# Editing a minibinder against a MobA-like NTP transferase domain

The binder covered a stretch of target surface where a helix lies beside several strands and a short, glycine-rich loop. The target was a MobA-like NTP transferase domain-containing protein from Thermoprotei, and the 66-residue binder met it mainly through its first helix and the preceding strand and loop.

Target sequence: MVDAVVMAGGRGSRLGGVKKQLLEVCGRRLIDVALTAAKEINSSKIRICIKKEDAPLVGIIEDPKIEVILCPGLGYVEDLNYILSSSNFPVIVLPADMPFLTSNVLKKFLDLAQKETADVVTLMVCKNGNCRESGISFFRRAGGSWVNVYFEEHPELRDIDTVDDMKWAESLCDSMEGIGKQR

Starting binder: MKVKVEITFRDGTVKTETLNLVPTNSELMKSVVHIAANRLASDDDPLIRKVRLFTPDGEVKELPPR

Co-folded model of the target and the binder:
């Protein structure tokens, strides 16, 4: 069993003046895609890390597994440090900016992470030999050891940062419909 | 508390980040510093040679490479 933390705190990456985690892509808010994936991996508790000023915009959440946590808004790593200080381990950390994230991808990652012995396992996404940190991490326990696991770029792991990313995602709504709705 | 993270890359370049962490235990802070290192290295081939963490009390810890 693994708890989940969804990082929805903004350092101000915005598309047209709106908060990215609350944007709708293909009829779903980006934060809700992450929450659905977390529920579908059978997380026992799901916590959303969000700034105080943004929390009312999430709306009412009636799922008893989901809790909204007011994070300091000091930056991604600073907010992660904050929310993990009250977390039970193990915990999976998820971003709120992937319109096609599924539990299927998360289960593959968790299978790889559980084969590692390191305290922290990070999913790196690679394209053409260049790799980036995805925002998906597994924290087995508090500790300084870590390992990266590497996935090839995949629509399920692509994040939204720009208007062109939005156009890309909307062009795929029909072909990705079954993925986003099932899991 | 302000914590400095220093990343030395294989080509000898150095990037630094200052984090303003809510005080937590030292093991948790070590856990999240890896994320900071990976984010500073984003879009690069994994070229990190070493990561160093500097705390306000003068303690310096070298963290294992990824």
């Amino acid at each position: 069993m693994v708890d989940a933390v969804v990082m929805a705190g903004g350092r101000g990456s915005r598309l047209g003046g709106v908060k990215k985690q609350l944007l709708e892509v293909c009829g779903r808010r980006l934060i809700d895609v992450a929450l659905t994936a977390a529920k579908e991996i059978n997380s026992s508790k799901i916590r959303i890390c969000i700034k105080k000023e943004d929390a009312p915009l999430v709306g009412i959440i009636e799922d008893p597994k989901i809790e909204v946590i007011l994070c300091p808004g000091l930056g991604y790593v600073e907010d992660l440090n904050y929310i993990l200080s009250s977390s039970n381990f193990p915990v999976i950390v998820l971003p709120a900016d992937m319109p096609f994230l599924t539990s299927n991808v998360l289960k593959k990652f968790l299978d790889l992470a559980q084969k590692e012995t390191a305290d922290v396992v990070t999913l790196m996404v690679c394209k053409n030999g260049n790799c980036r940190e995805s925002g998906i991490s597994f924290f087995r326990r508090a500790g300084g050891s870590w390992v990266n696991v590497y996935f090839e770029e995949h629509p399920e792991l692509r994040d939204i940062d720009t208007v062109d990313d939005m156009k890309w995602a909307e062009s795929l709504c029909d072909s990705m419909e079954g993925i986003g709705k099932q899991r | 508390m302000k914590v400095k993270v220093e990343i030395t890359f294989r080509d000898g370049t150095v990037k630094t980040e200052t984090l303003n962490l809510v005080p937590t235990n030292s093991e948790l802070m070590k856990s999240v510093v890896h994320i900071a290192a990976n984010r500073l290295a984003s879009d690069d081939d994994p070229l990190i040679r070493k990561v160093r963490l500097f705390t306000p009390d003068g303690e310096v810890k070298e963290l294992p490479p990824r």

All structures and outcomes here were computed, and no claim about binding was checked by experiment. A script chose the edits, always in the binder, and each mutant was built on and compared with the reference, meaning the best design up to that point.

## 1. L21N, V32T, N38Q, R39I

Together, L21N, V32T, N38Q and R39I were predicted to be very harmful, and no reliable complex emerged. In the starting binder, L21 and V32 rested against the target helix around N81, N38 hydrogen-bonded to target N148, and R39 formed a salt bridge with target E133. The edits made nonpolar packing residues polar and removed the bridging charge. Either could have mattered, but their effects were not separated.

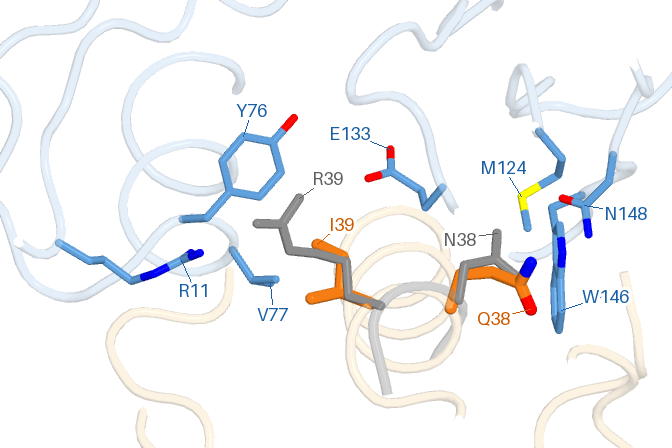
R39I and N38Q, laid onto the earlier design's pose near target Y76, M124, E133 and N148, with old side chains in gray, new ones in orange and target residues in blue. In every panel, a dashed line is a polar contact in that particular model; a bond that most other predictions lack is treated as absent in the text.

## 2. L21E, M29I, N38Y, D43S

The mutant carrying L21E, M29I, N38Y and D43S ranked far lower. Its placement on the target was uncertain, leaving only the old contacts to reason from. Binder L21 had lain against target E78, where a glutamate would face a like charge, and tyrosine may have been too bulky for the place of N38 beside target M124 and E133. M29 and D43 had only grazed the target.

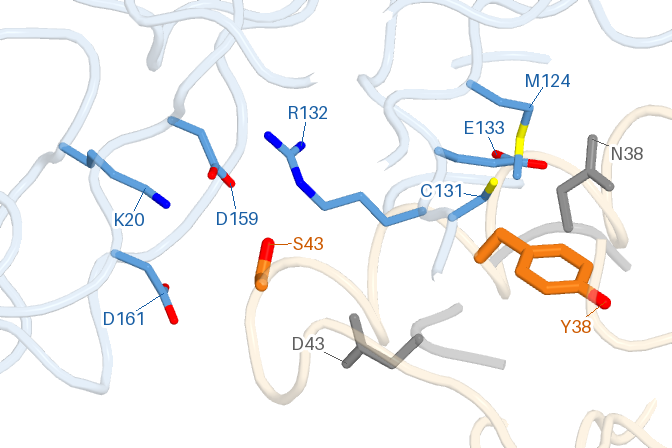
N38Y and D43S with target M124, C131, R132 and E133.

## 3. P64E

P64E was predicted to be helpful. The proline, in the binder's terminal loop, had brushed target G144 and W146, and the glutamate only brushed W146, so its own contacts explained little. Nearby, binder L63 settled against target G144, while binder R66 left W146 and formed a salt bridge with target E116. Removing the rigid proline may have let the tail rearrange. This mutant became the reference.

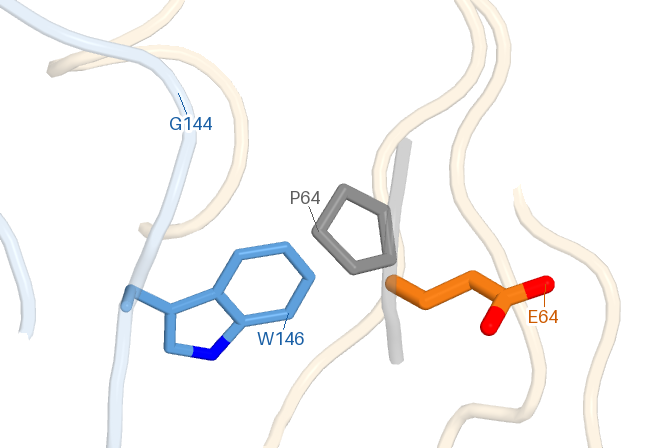
P64E beside target G144 and W146.

## 4. H34K

With H34K, the modelled interaction got much weaker, and the binder had no dependable position. Histidine 34, on the binder helix, had packed against target V120 and W146 and hydrogen-bonded to T122. A long, flexible, charged lysine was probably a poor match for this largely nonpolar patch.

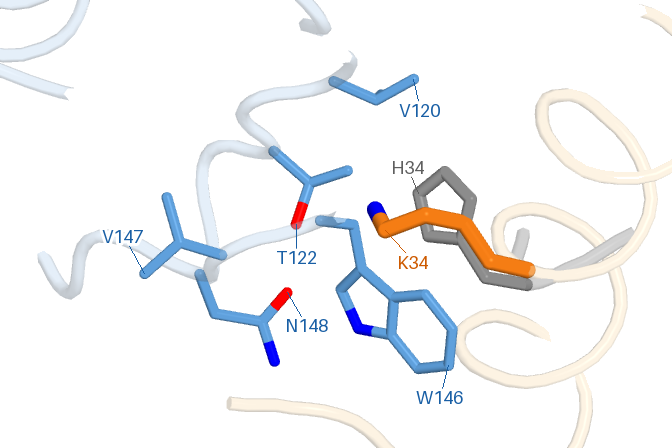
H34K with target V120, T122 and W146.

## 5. P23S

P23S ranked higher. Proline 23, in the loop leading into the binder helix, had made no lasting contact, whereas serine formed a backbone hydrogen bond to target N81. Unlike proline, serine has a backbone NH to donate, which may have contributed. Binder T24 lost its contacts with target N81 and S85, but binder E27, L28 and A36 gained packing on target G143, A142 and V77, respectively. The reference now carried P64E and P23S.

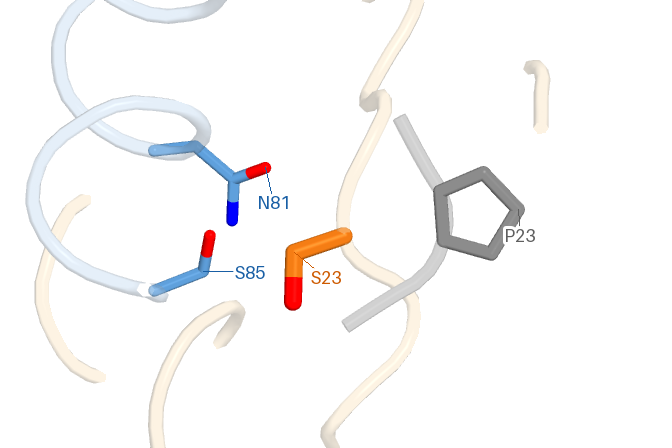
P23S next to target N81 and S85.

## 6. N20E, L28M, N38G, P65I

Combining N20E, L28M, N38G and P65I made the modelled interaction far weaker. No trustworthy arrangement of the chains was found. Glycine removed the side chain that had reached target M124, E133 and N148, and it also tends to destabilize helices. N20E put an acid where the binder backbone had bonded to target E78. L28 had packed on target L84, S85 and A142, and P65 on W146, so every edit touched the interface and none could be singled out.

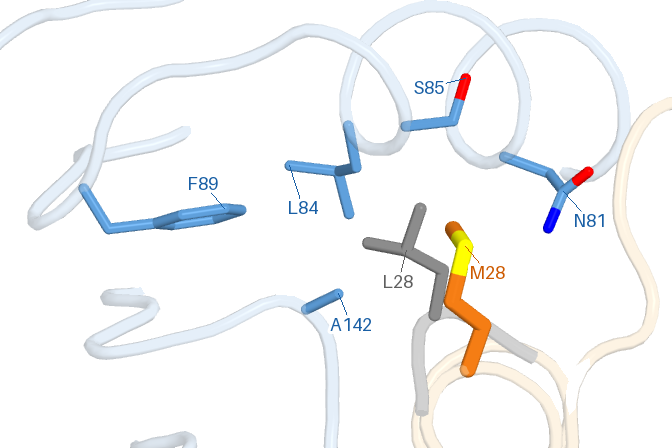
L28M with target L84, S85 and A142.

## 7. N38Q

On its own, N38Q ranked lower. Glutamine kept the asparagine's packing on target M124 and E133 and its hydrogen bond to N148, so the contacts did not explain the drop. The longer side chain may have fitted less comfortably in this reference.

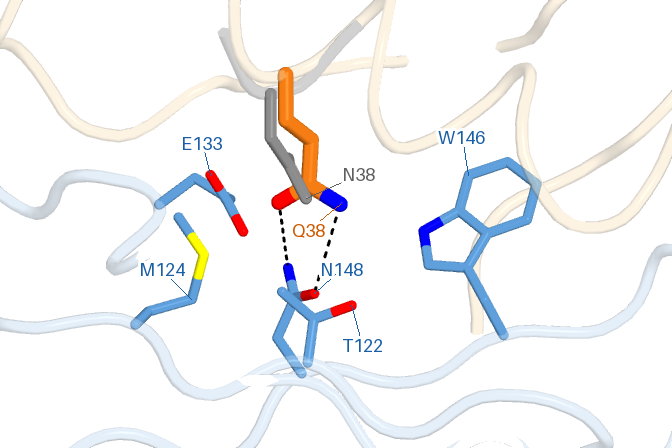
N38Q among target M124, E133 and N148.

## 8. L21K, R39E, D43R, L63A

L21K, R39E, D43R and L63A were predicted to do great harm as a set, and the complex could not be modelled with confidence. R39E turned the salt-bridge partner of target E133 into a like charge, a plausible source of repulsion. However, the other edits also altered residues that had packed on the target: L21 on E78 and N81, D43 on N130, and L63 on G144.

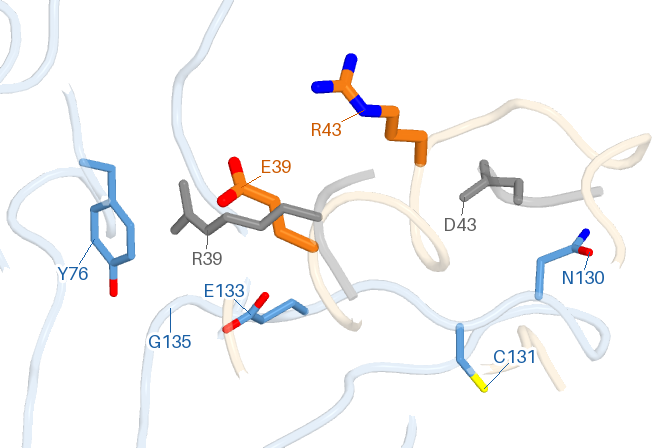
R39E and D43R near target Y76, N130 and E133.

## 9. H34K

H34K, this time in the reference containing S23, ranked far lower. Lysine still lay against target W146 but lacked the histidine's packing on V120 and hydrogen bond to T122. Binder N38 took up a bond to T122 while losing target M124, and binder R66 lost its contacts with target T117 and A118. Having fared badly in both backgrounds, lysine appeared ill-suited to this position.

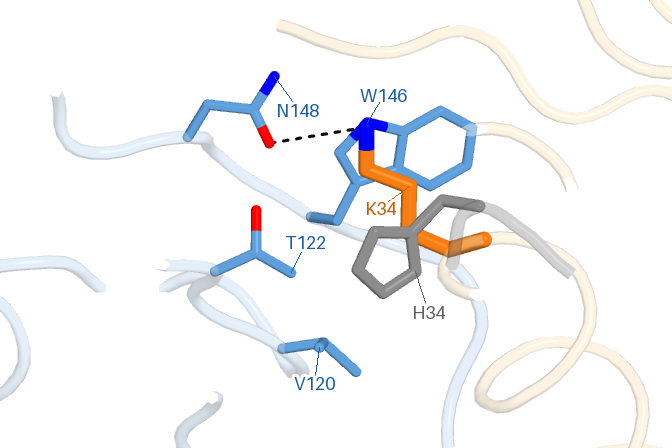
H34K alongside target V120, T122, W146 and N148.

## 10. V22I, V32I, A36S, L63A

The modelled interaction weakened with V22I, V32I, A36S and L63A, and the binder shifted on the target. I22 kept the valine's contacts, but the larger I32 traded target V77 for L84, S36 moved from V77 to Y76, and A63 no longer reached G144. Binder E27 lost its backbone bond to target G143, and binder R10 came near the like-charged target R14. The changes at 32 and 36 may have upset a close fit over V77, though neither was tested alone.

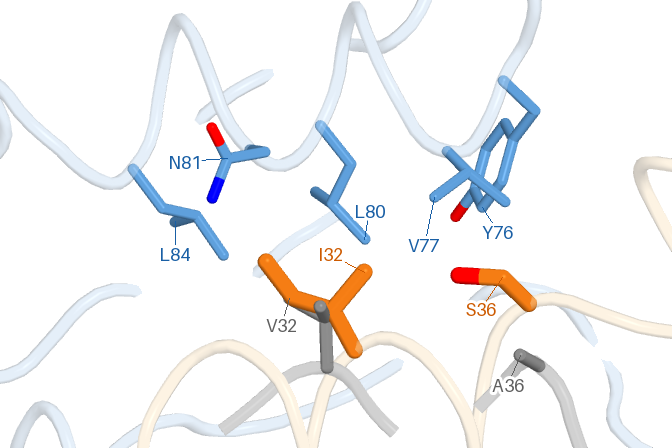
V32I and A36S against target Y76, V77, L80, N81 and L84.

## 11. S23N, E27P, D43P, R66Q

A mutant with S23N, E27P, D43P and R66Q ranked below the reference. N23 added a hydrogen bond to target S85, while neighbouring binder V22 lost its backbone bond to N81. P27 kept the backbone bond to target G143 but packed only on A142, and P43 stayed on N130. Q66 exchanged a hydrogen bond to target T117 for one to the A118 backbone. These mixed gains and losses pointed to no clear cause.

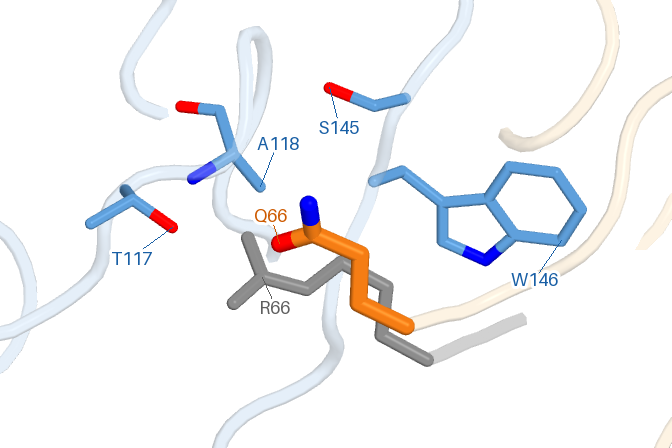
R66Q with target T117, A118, S145 and W146.

## 12. T18H, L19H, H34S, N38Q

The modelled interaction got stronger with T18H, L19H, H34S and N38Q. H18 made no lasting contact. H19 preserved the leucine's packing on target V77 and E78 and added a hydrogen bond to E78, although the backbone bond from binder N20 to that residue disappeared.

On the binder helix, S34 kept only target W146. Q38 left target M124 and N148, took over the histidine's hydrogen bond to T122, and packed on T122, E133 and W146. Binder I48 also reached W146. Since N38Q alone had ranked lower, the smaller residue at 34 may have made room for glutamine, but the gain could also have come from the histidines. All four edits were carried into the new reference.

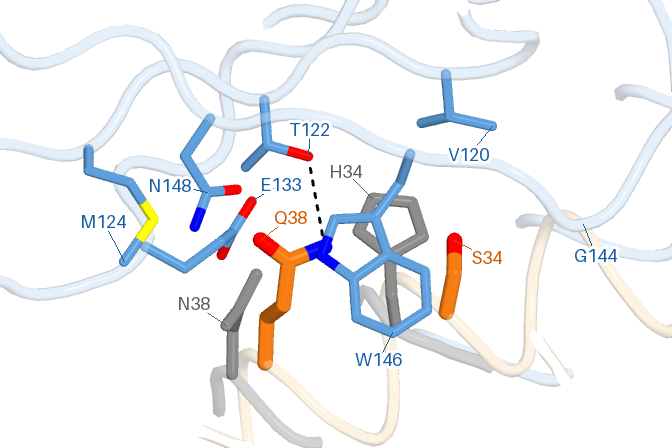
N38Q and H34S with target V120, T122, E133 and W146.

## 13. Q38E

Q38E was predicted to be severely harmful and left no credible bound structure. Glutamine had hydrogen-bonded to target T122 while lying against E133 and W146. Glutamate has nearly the same shape, but it lacks the amide donor and would place a negative charge beside E133, which probably accounted for the loss.

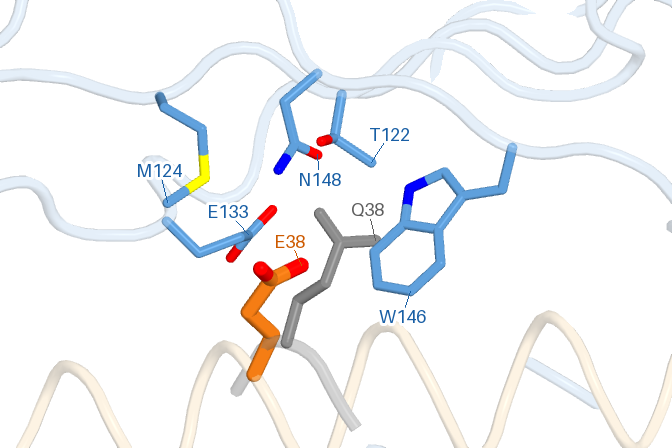
Q38E with target T122, E133 and W146.

## 14. E27R, S31R, A36M, V51I

Introducing E27R, S31R, A36M and V51I dropped the mutant far down the ranking, with its docking left unresolved. Binder S31 had sat against target F139 and hydrogen-bonded to the G143 backbone, and A36 had rested on V77. Arginine and methionine may have crowded these close approaches. The edits at E27, beside target A142 and G143, and at V51, against W146, could also have contributed.

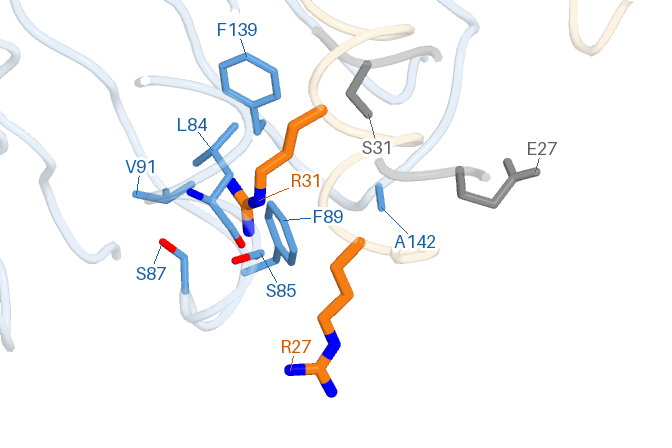
S31R and E27R, laid onto the earlier design's pose near target L84, F139 and A142.

## 15. S23P, S31G, S34H, P65A

S23P, S31G, S34H and P65A greatly weakened the modelled interaction, and no convincing complex was obtained. Proline undid the helpful edit at 23, where the backbone had bonded to target N81. Glycine removed the serine side chain from target F139 and G143, and histidine returned next to Q38, possibly competing for the space by target T122. P65 had made only a glancing contact with target W146. The causes remained entangled.

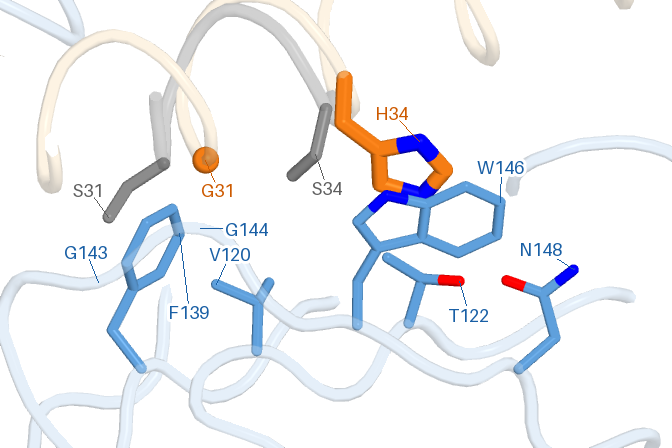
S31G and S34H with target T122, F139, G143 and W146.

## 16. V22L, S23Y, E27Y, S34I

The set V22L, S23Y, E27Y and S34I ranked far lower, although the main backbone bonds to target N81 and G143 survived. L22 moved from target Y82 to P72, Y23 added packing on Y82 and S85, and Y27 kept the glutamate's contacts. I34 spread onto target V120 and G144, while binder Q38 lost W146 and D43 lost N130. Bulk at 34 may have displaced Q38, but the contacts did not clearly account for so large a drop.

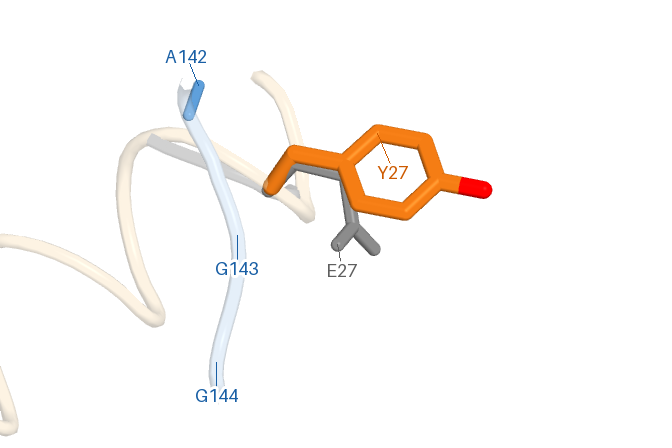
E27Y beside target A142, G143 and G144.

## 17. S23N

S23N alone was predicted to be harmful. Asparagine retained the backbone hydrogen bond to target N81 and added packing on S85, so no lost contact at this position explained the result. The backbone bond was evidently not the whole story, and serine may simply have suited the loop's shape better.

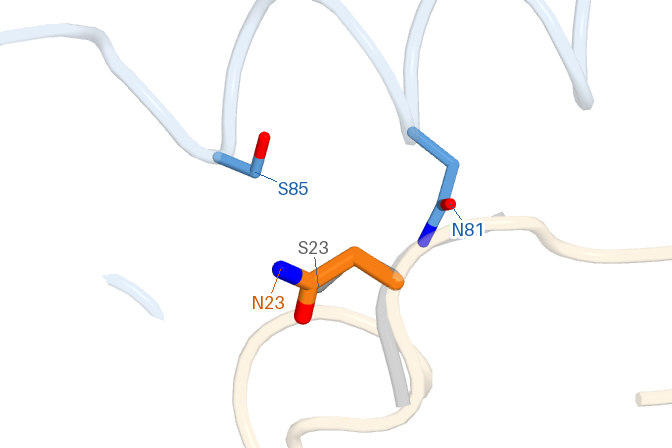
S23N with target N81 and S85.

## What the target wants from a binder

The best design was mutant 12, carrying T18H, L19H, P23S, H34S, N38Q and P64E. It ranked far above the start, with a confidently predicted interface.

Final binder: MKVKVEITFRDGTVKTEHHNLVSTNSELMKSVVSIAAQRLASDDDPLIRKVRLFTPDGEVKELEPR

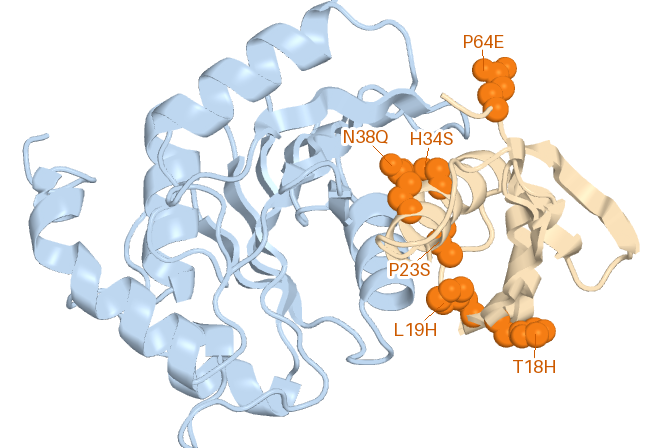
The whole final complex, with the target in pale blue, the binder in pale orange and side chains that differ from the start as orange spheres.

Along the target helix from V77 to S85, the predictions favored nonpolar packing from binder L21, L28, V32, I35 and A36, with H19 hydrogen-bonding to target E78. Binder V22 and S23 offered backbone bonds to target N81, and serine was preferred to both proline and asparagine at 23. At target F139 and G143, the favored design held a small S31 and a backbone bond from E27.

Around target T122, E133 and W146, the predictions favored a neutral amide at binder position 38: asparagine alongside H34, or glutamine in the design with S34. R39 supplied the positive partner for E133, while binder I48 and V51 added nonpolar packing on W146. In the tail, glutamate was preferred to proline at 64.

The clearest things to avoid were lysine at 34 and glutamate at 38, each predicted to be very harmful by itself. Polar or charged residues at 21, loss of arginine at 39 and larger side chains at 31, 32 or 36 appeared only in lower-ranked combinations, so the case against them was less certain.